# Reshaping a minibinder against a Holliday junction resolvase

An arginine projects from a helix of this Planctomycetota Holliday junction resolvase, offering a binder both a charged tip and a long, greasy stem. Nearby lie a strand and a patch of aromatic and aliphatic side chains.

Target sequence: MNAGGRGMICTNHYECALEAYLKDRGIPYLAVCEKRRARTGIPYDPPFKSPDFLLSPPENEAWIAEVKGRRFSSRNGYWKHWTTWDDLIGLRRWESLFGSRFKGLLVFAYEICGSCSPLPEEQLYTYRRRRYGFVAMELERYIPEIHLISIRWNTYAMPTGRFRQLAKPFEEFLFRRKNGGH

Starting 65-residue minibinder: MSKIEKLNEIAQDLFFELVSLEIMEKKKKDDDDDDDDVEEIKKMKEKLISKIYFLLRLLNIIKKR

Co-folded model of the target and the binder:
């Protein structure tokens, strides 16, 4: 598969949209290619699940990013942000491995399906006829707030109001506020 | 292939080398194997992490030019 031709709209359009966004904004990144894992003979193992992206924005931290795609159609402000234990442990492991060089980041890619949106219109991103709001939170801020919400699915979340308070537009993790002129 | 794309491919290869070392280290720990082998794997991992970090930061410098 071509590096730029993932064309997998029907498989994971959220990751494709985020990659397009990163290209448009000139953010250096590595989109970890799971196809390459299959060809290397590396066995699949949930504790060794690859992150979706490594990000290296020029004026911010370097991030190990896991993308969670969610449809956003809520009239009542319900921002789905549940995350599985496997995803959390995997991201934490990668964070530990990379040490202080990289920090873990959860990126919630909301596909706007109705009239409500988690972000102002100017912060939405259009890709292949879909509109997205990208919202993110550092793993280190996410973990202390969550609790188990489903034993069957081993999923975790925090109260929705708390999530809305702590989550920030993804762009805040890519660009630093203006310097004082050093 | 552009210079940026070539650097990205190198970073991809290094990343999956790192994954292989993680798996190898886990196997040697589980098999109660030689501690020297595990320590050597850790040193190899640190070198790969540094290379990945450097390559991604190099992309920032190249883009500025």
């Amino acid at each position: 598969m071509n590096a730029g031709g993932r064309g997998m709209i029907c498989t994971n359009h959220y990751e494709c949209a985020l990659e397009a966004y990163l290209k448009d904004r000139g953010i250096p990144y590595l989109a970890v290619c799971e196809k390459r894992r299959a060809r290397t003979g590396i066995p699949y193992d949930p504790p060794f699940k690859s992150p979706d992206f490594l990000l290296s924005p020029p004026e911010n931290e370097a991030w190990i990013a896991e993308v969670k795609g969610r449809r956003f159609s809520s009239r009542n402000g319900y921002w789905k942000h549940w995350t599985t234990w496997d995803d959390l442990i995997g991201l934490r492991r990668w964070e530990s491995l990379f040490g202080s060089r990289f920090k873990g980041l959860l990126v919630f890619a909301y596909e706007i399906c109705g009239s409500c949106s988690p972000l102002p219109e100017e912060q939405l991103y259009t890709y292949r006829r879909r509109r997205y709001g990208f919202v993110a939170m550092e793993l280190e801020r996410y973990i202390p707030e969550i609790h188990l919400i489903s034993i069957r699915w081993n999923t975790y979340a925090m109260p929705t109001g708390r999530f809305r308070q702590l989550a920030k537009p993804f762009e805040e993790f890519l660009f630093r506020r203006k310097n004082g002129g050093h | 292939m552009s210079k940026i794309e070539k650097l990205n491919e190198i970073a991809q290869d290094l990343f999956f080398e790192l994954v292989s070392l993680e798996i190898m280290e886990k196997k040697k720990k589980d098999d109660d194997d030689d501690d020297d082998d595990v320590e050597e794997i850790k040193k190899m991992k640190e070198k790969l992490i540094s290379k990945i970090y450097f390559l991604l930061r190099l992309l920032n410098i190249i883009k500025k030019r």

In the starting model, the binder's first helix ran past that arginine, target R36, while its second helix reached target P28 and F102. Nothing here was measured: the structures were predicted, and each effect on binding reflects a model's assessment of the interface. Every variant was made from, and compared with, the best design so far.

## L56Y

Binder L56, on the second helix, sat against target Y29, L54, S56 and F102. Tyrosine made the design less likely to bind, by the model, and was dropped. The complex could not be placed with confidence, so the cause is uncertain, though a hydroxyl may be hard to accommodate in this largely nonpolar spot.

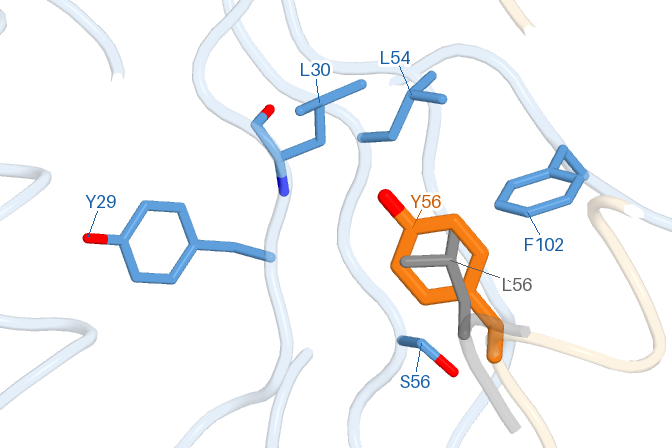
L56Y beside target Y29, L54, S56 and F102, with the old side chain gray, the new one orange and target residues blue. These views use one predicted model apiece and draw its polar contacts as dashes; the text counts only contacts that most of the models share.

## F16W

On the first helix, binder F16 touched target V32, C33, R36, R37 and I42. The model judged the tryptophan variant far more likely to bind, and it became the best design so far. W16 added target E34, T40 and S50, left I42, and hydrogen-bonded to the C33 backbone. The indole's broader surface and its NH donor, which phenylalanine lacks, probably explain the gain.

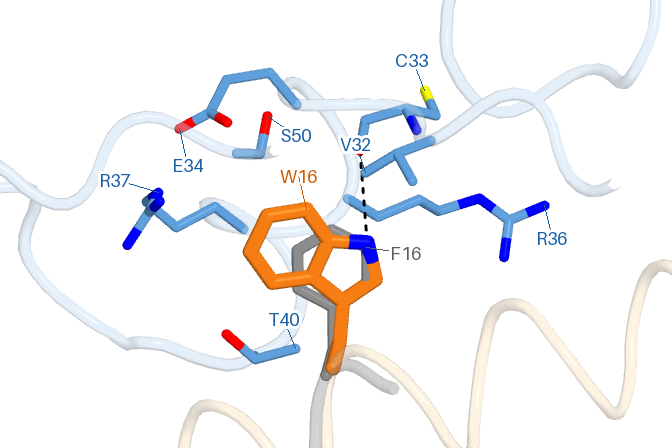
F16W among target V32, C33, E34, R36, R37, T40 and S50.

## L59M

Binder L59 rested on target P28 near the end of the second helix. Methionine left the predicted chance of binding about the same, so leucine stayed. M59 met the same proline, apparently an even trade between nonpolar side chains.

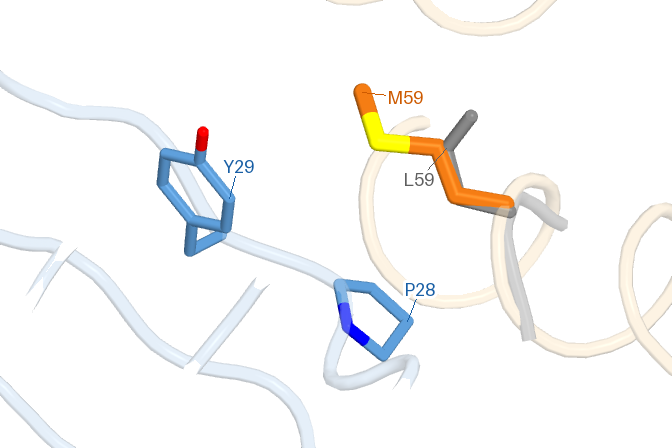
L59M next to target P28 and Y29.

## A11L/E22K

In the first helix, A11 contacted target L30 and E22 lay against target F48. This pair was less likely to bind, according to the model, and was set aside. Both contacts survived and K22 also reached target L97, so the contacts do not explain the decline.

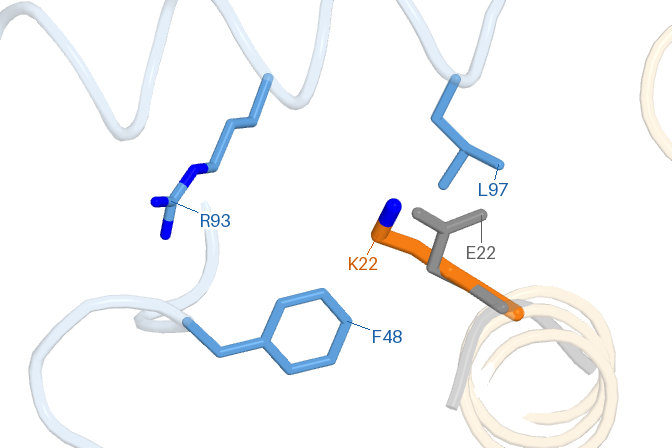
E22K near target F48, R93 and L97.

## L59M/K63I

The substitution at binder L59, over target P28, returned alongside one at K63, which only grazed target G26. Together they made binding more likely in the model, and both were kept. M59 stayed on P28, while I63 settled against G26 and P28. Since L59M alone had been neutral, the isoleucine probably supplied the benefit by covering this uncharged loop.

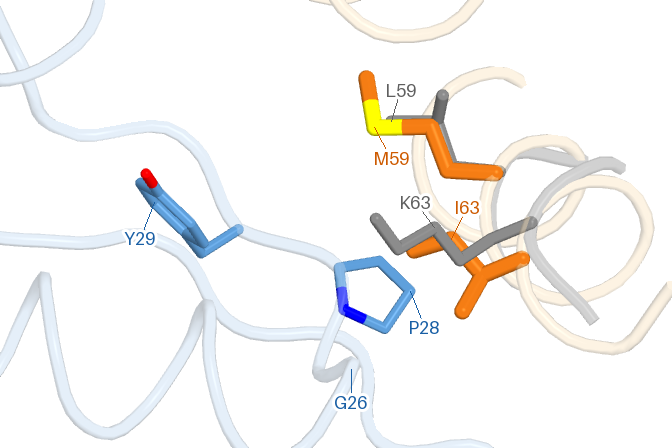
K63I and L59M beside target G26, P28 and Y29.

## E22D/L56F/N60Y

Binder E22 now just brushed target L97, and L56 touched target Y29, S56 and F102. Binder N60 met target P28 and P58 and hydrogen-bonded to the S56 backbone. By the model, the variant was more likely to bind, and all three substitutions were carried forward.

F56 extended its reach to target P28, L30 and L54, Y60 lay against the prolines without the hydrogen bond, and D22 contacted L97. Aromatic rings often sit well on proline, and F56 may have filled its site without the hydroxyl burden of L56Y, but no substitution can be credited individually.

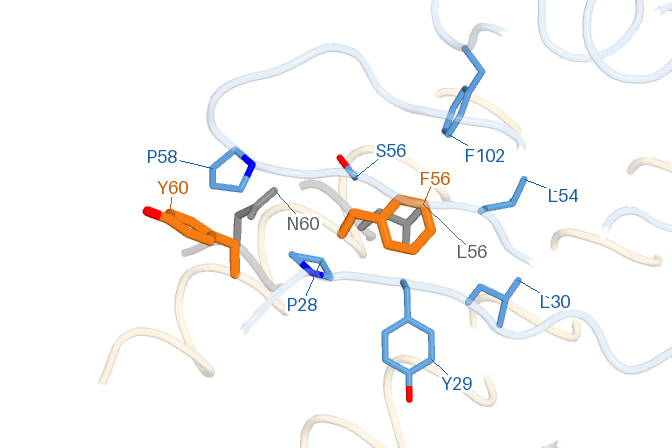
L56F and N60Y with target P28, Y29, L30, L54, P58 and F102.

## E9D/A11I/S50D

Binder E9 formed a salt bridge with target R36, A11 touched target L30, and binder S50 skimmed target R101. The modelled likelihood of binding hardly moved, and the variant was not kept. D9 and I11 preserved the old contacts, while D50 gained a salt bridge to R101 that brought no evident net benefit.

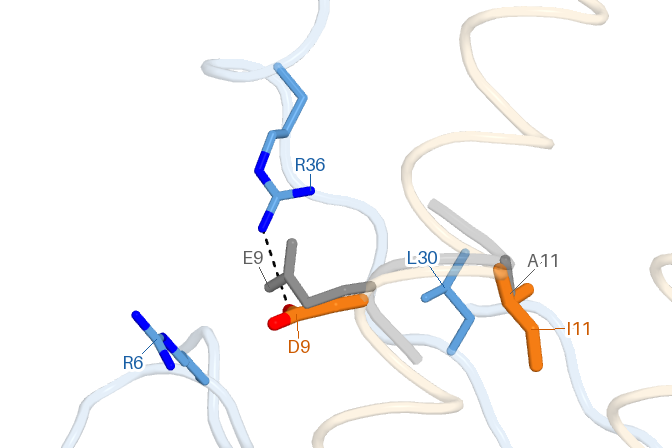
E9D and A11I near target R6, L30 and R36.

## L18Y/S50T

Binder L18 nestled against target L97 and F98, while binder S50 had only its glancing contact with R101. The model rated this variant less likely to bind, and it was discarded. Y18 retained its neighbors and hydrogen-bonded to the L97 backbone, whereas T50 made no lasting contact. A polar ring may suit this greasy patch poorly, but the contacts give no clear cause.

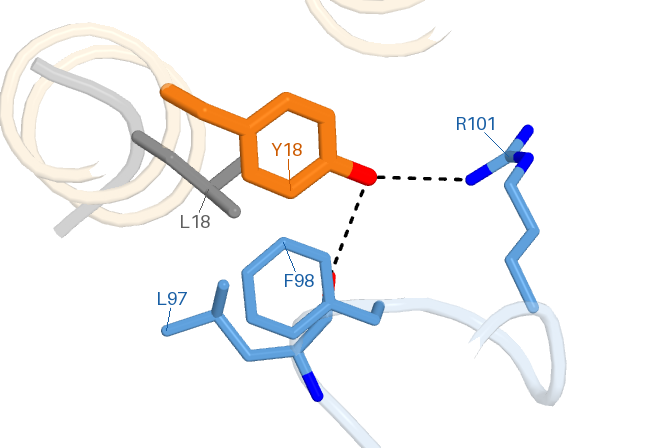
L18Y against target L97, F98 and R101.

## E9D/A11I/R57K

Substitutions at binder E9 and A11, the partners of target R36 and L30, were now combined with one at R57, on the fringe of target P58. Binding was predicted to be about as likely as before, so nothing was adopted. D9 and I11 again held their partners, and K57 only skirted target S56, P57 and P58, suggesting a peripheral role.

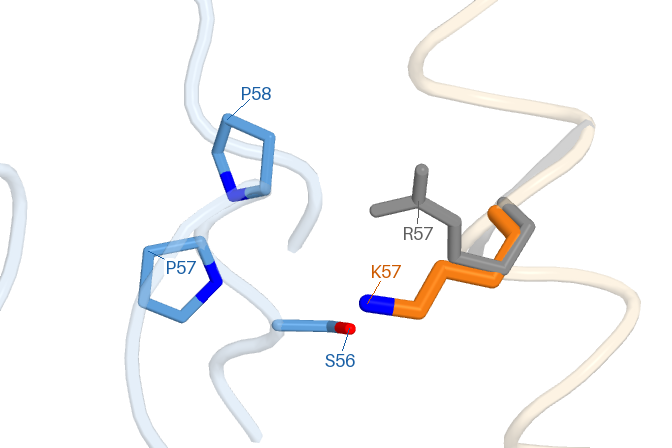
R57K alongside target S56, P57 and P58.

## Q12L/L18V/R57F

Binder Q12 hydrogen-bonded to the backbone of target A31 and C33 while lying against L30, V32 and R36. Binder L18 covered target L97 and F98, and R57 grazed P58. The variant came out far less likely to bind in the model and was rejected.

L12 lost the hydrogen bonds, V18 no longer reached F98, and F57 found no stable partner. The salt bridge from binder D13 to target R36 also vanished. The first helix seems to have loosened, though this variant alone could not show which substitution was responsible.

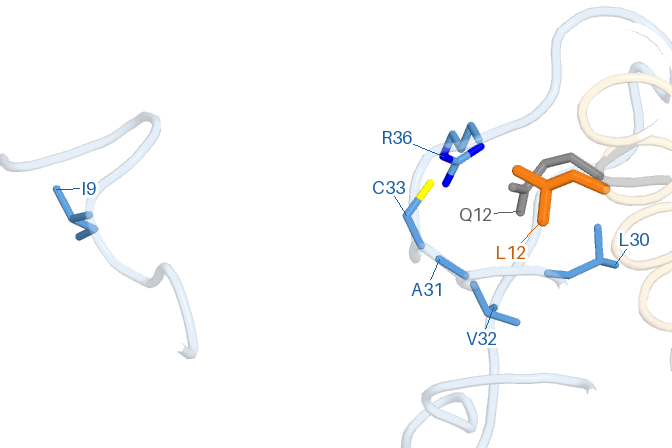
Q12L facing target L30, A31, V32, C33 and R36.

## L18K/I49L

Binder L18 and I49 approached target F98 from different helices, with L18 also touching L97 and I49 touching F102. Predicted binding became far less likely, and neither substitution was kept. K18 still met F98 but traded its nonpolar contact with L97 for a backbone hydrogen bond, while L49 added target R101. A charge on a hydrophobic patch is the likelier culprit, although it was not tested alone.

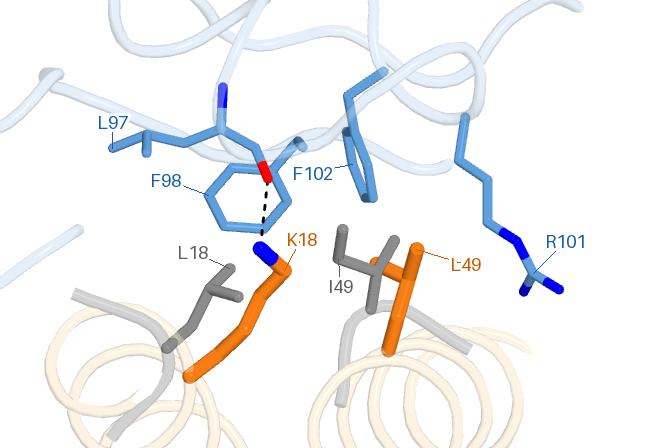
I49L and L18K around target L97, F98, R101 and F102.

## S50D

Binder S50, at the edge of target R101, was next changed by itself. The model found the design about equally likely to bind, and serine remained. The salt bridge to R101 formed again, but surface ion pairs compete with water, which may be why it earned so little.

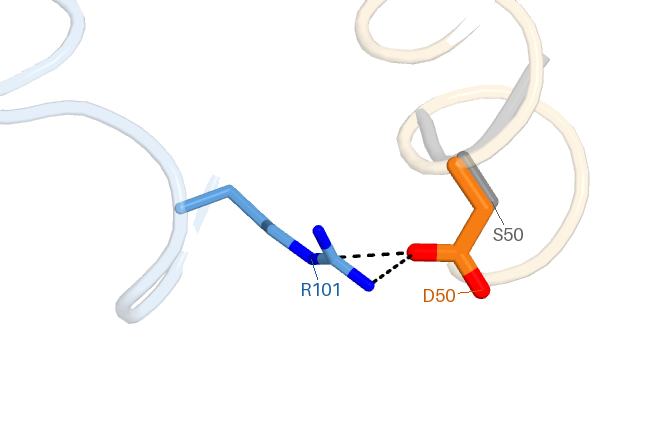
S50D opposite target R101.

## E5K/E9L/Y60F

Binder E5 had no regular partner, E9 paired with target R36, and Y60 leaned on target P28 and P58. These substitutions left the design less likely to bind, by the model, and were dropped. K5 stayed free and F60 kept the prolines, but L9 could not form the salt bridge. Losing negative charge near R36 is a plausible cause, though the missing tyrosine hydroxyl could also matter.

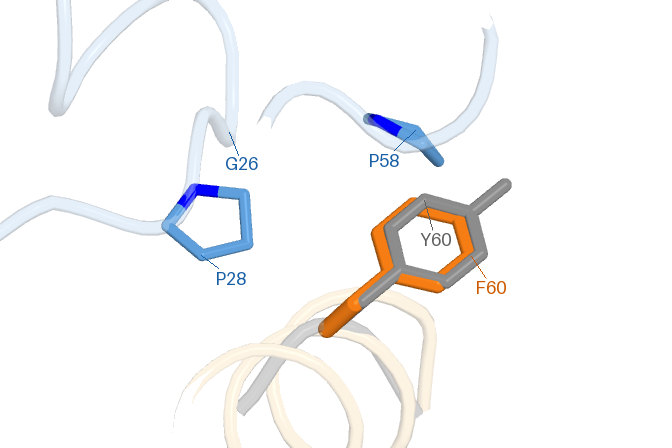
Y60F beside target G26, P28 and P58.

## F15I/D22M/I63Y

Binder F15 sat among target V32, P51, L54, W94 and F98, with D22 on target L97 and I63 on G26. In the model's estimate this variant was less likely to bind, so it went no further. I15 touched L30, V32 and W94 but lost P51, L54 and F98. M22 added target F48, and Y63 stayed on G26. The smaller residue at 15 may have left its pocket underfilled.

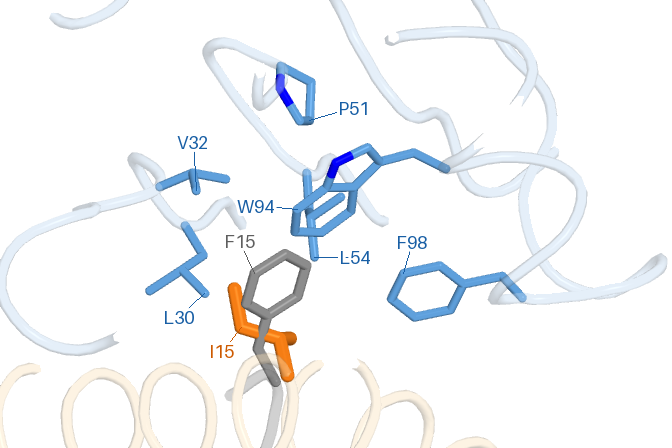
F15I amid target L30, V32, P51, L54, W94 and F98.

## Q12L

This variant changed only binder Q12, the hydrogen-bonding partner of target A31 and C33. It was far less likely to bind, by the model, and glutamine was retained. L12 still touched target L30 and R36, but leucine has no side-chain amide to satisfy the target's backbone. That loss probably accounts for much of the decline with Q12L/L18V/R57F too.

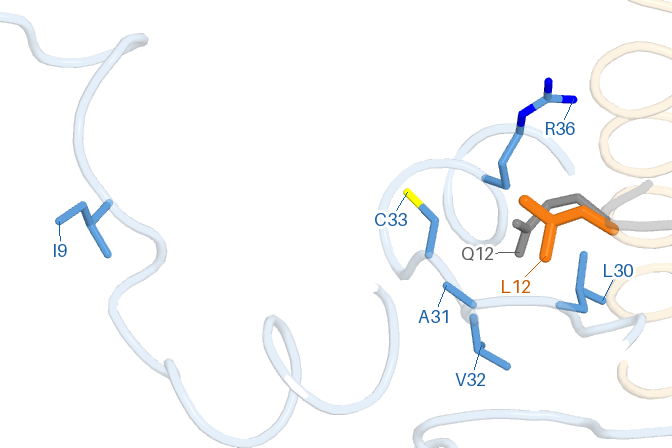
Q12L with target L30, A31, V32, C33 and R36.

## D36E

Binder D36, in the second helix, made no consistent contact with the target. Lengthening it made no real difference to predicted binding, and the substitution was not adopted. E36 likewise found no partner, as expected for a position away from the interface.

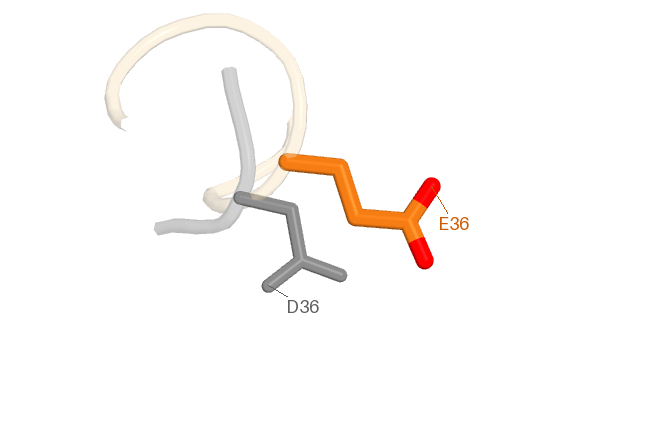
D36E on the binder, with no target residue close enough to draw.

## M24Q

Binder M24, in the first helix, also lacked a stable target contact. With glutamine the design was about as likely to bind in the model, so methionine stayed. Q24 remained off the interface, where its polarity presumably mattered little.

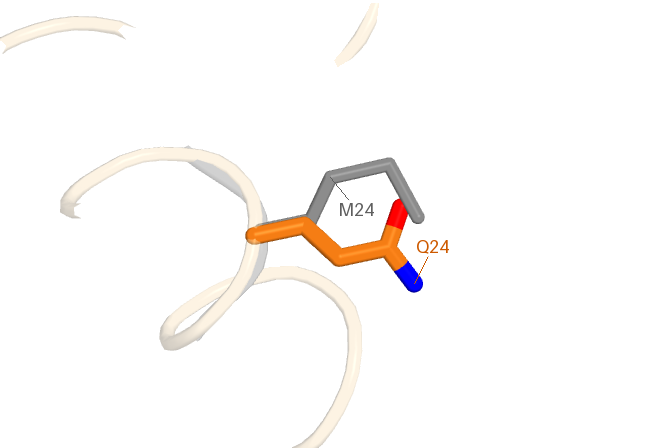
M24Q on the binder, with no target residue in range.

## A11W/Q12L

Binder A11 lay against target L30, next to Q12 and its hydrogen bonds to target A31 and C33. The model considered the double substitution far less likely to bind, and it was rejected. No reliable arrangement of the complex emerged. Q12L alone had caused a large drop, so any further cost of the bulky tryptophan is unknown.

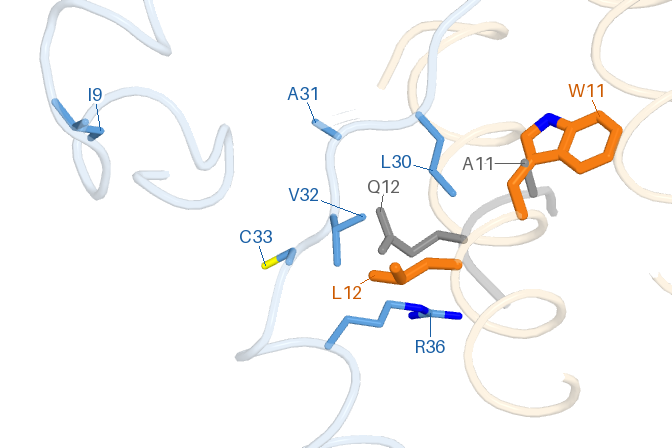
Q12L and A11W near target L30, A31, V32, C33 and R36.

## The resulting design: F16W/E22D/L56F/L59M/N60Y/K63I

The best design overall had a confidently predicted interface and was far more likely to bind than the starting design, by the model.

Its sequence: MSKIEKLNEIAQDLFWELVSLDIMEKKKKDDDDDDDDVEEIKKMKEKLISKIYFLFRLMYIIIKR

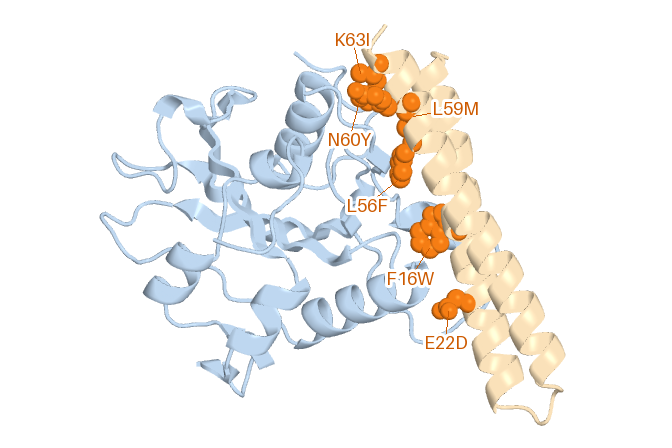
The whole complex, with the target pale blue, the binder pale orange and the substituted side chains as orange spheres.

## What this target wants

On the binder's first helix, the predictions favored side chains that hydrogen-bond to the target's backbone: glutamine at 12 for A31 and C33, and tryptophan at 16 for C33 and the surface around R36. These had the clearest support, from single substitutions. Combined variants suggested keeping an aromatic ring at 15 near target W94, leucine at 18 on target L97 and F98, and an acid at 9, which joined binder D13 in pairing with R36.

On the second helix, the predictions favored nonpolar coverage around target P28, with phenylalanine at 56, tyrosine at 60 and isoleucine at 63, although each arrived with other substitutions. Leucine and methionine served about equally at 59.

The model disfavored leucine at binder position 12 and tyrosine at 56, along with variants that put lysine, tyrosine or valine at 18, shrank F15 or removed the acid at 9. An added salt bridge to target R101 and substitutions away from the interface brought no predicted gain.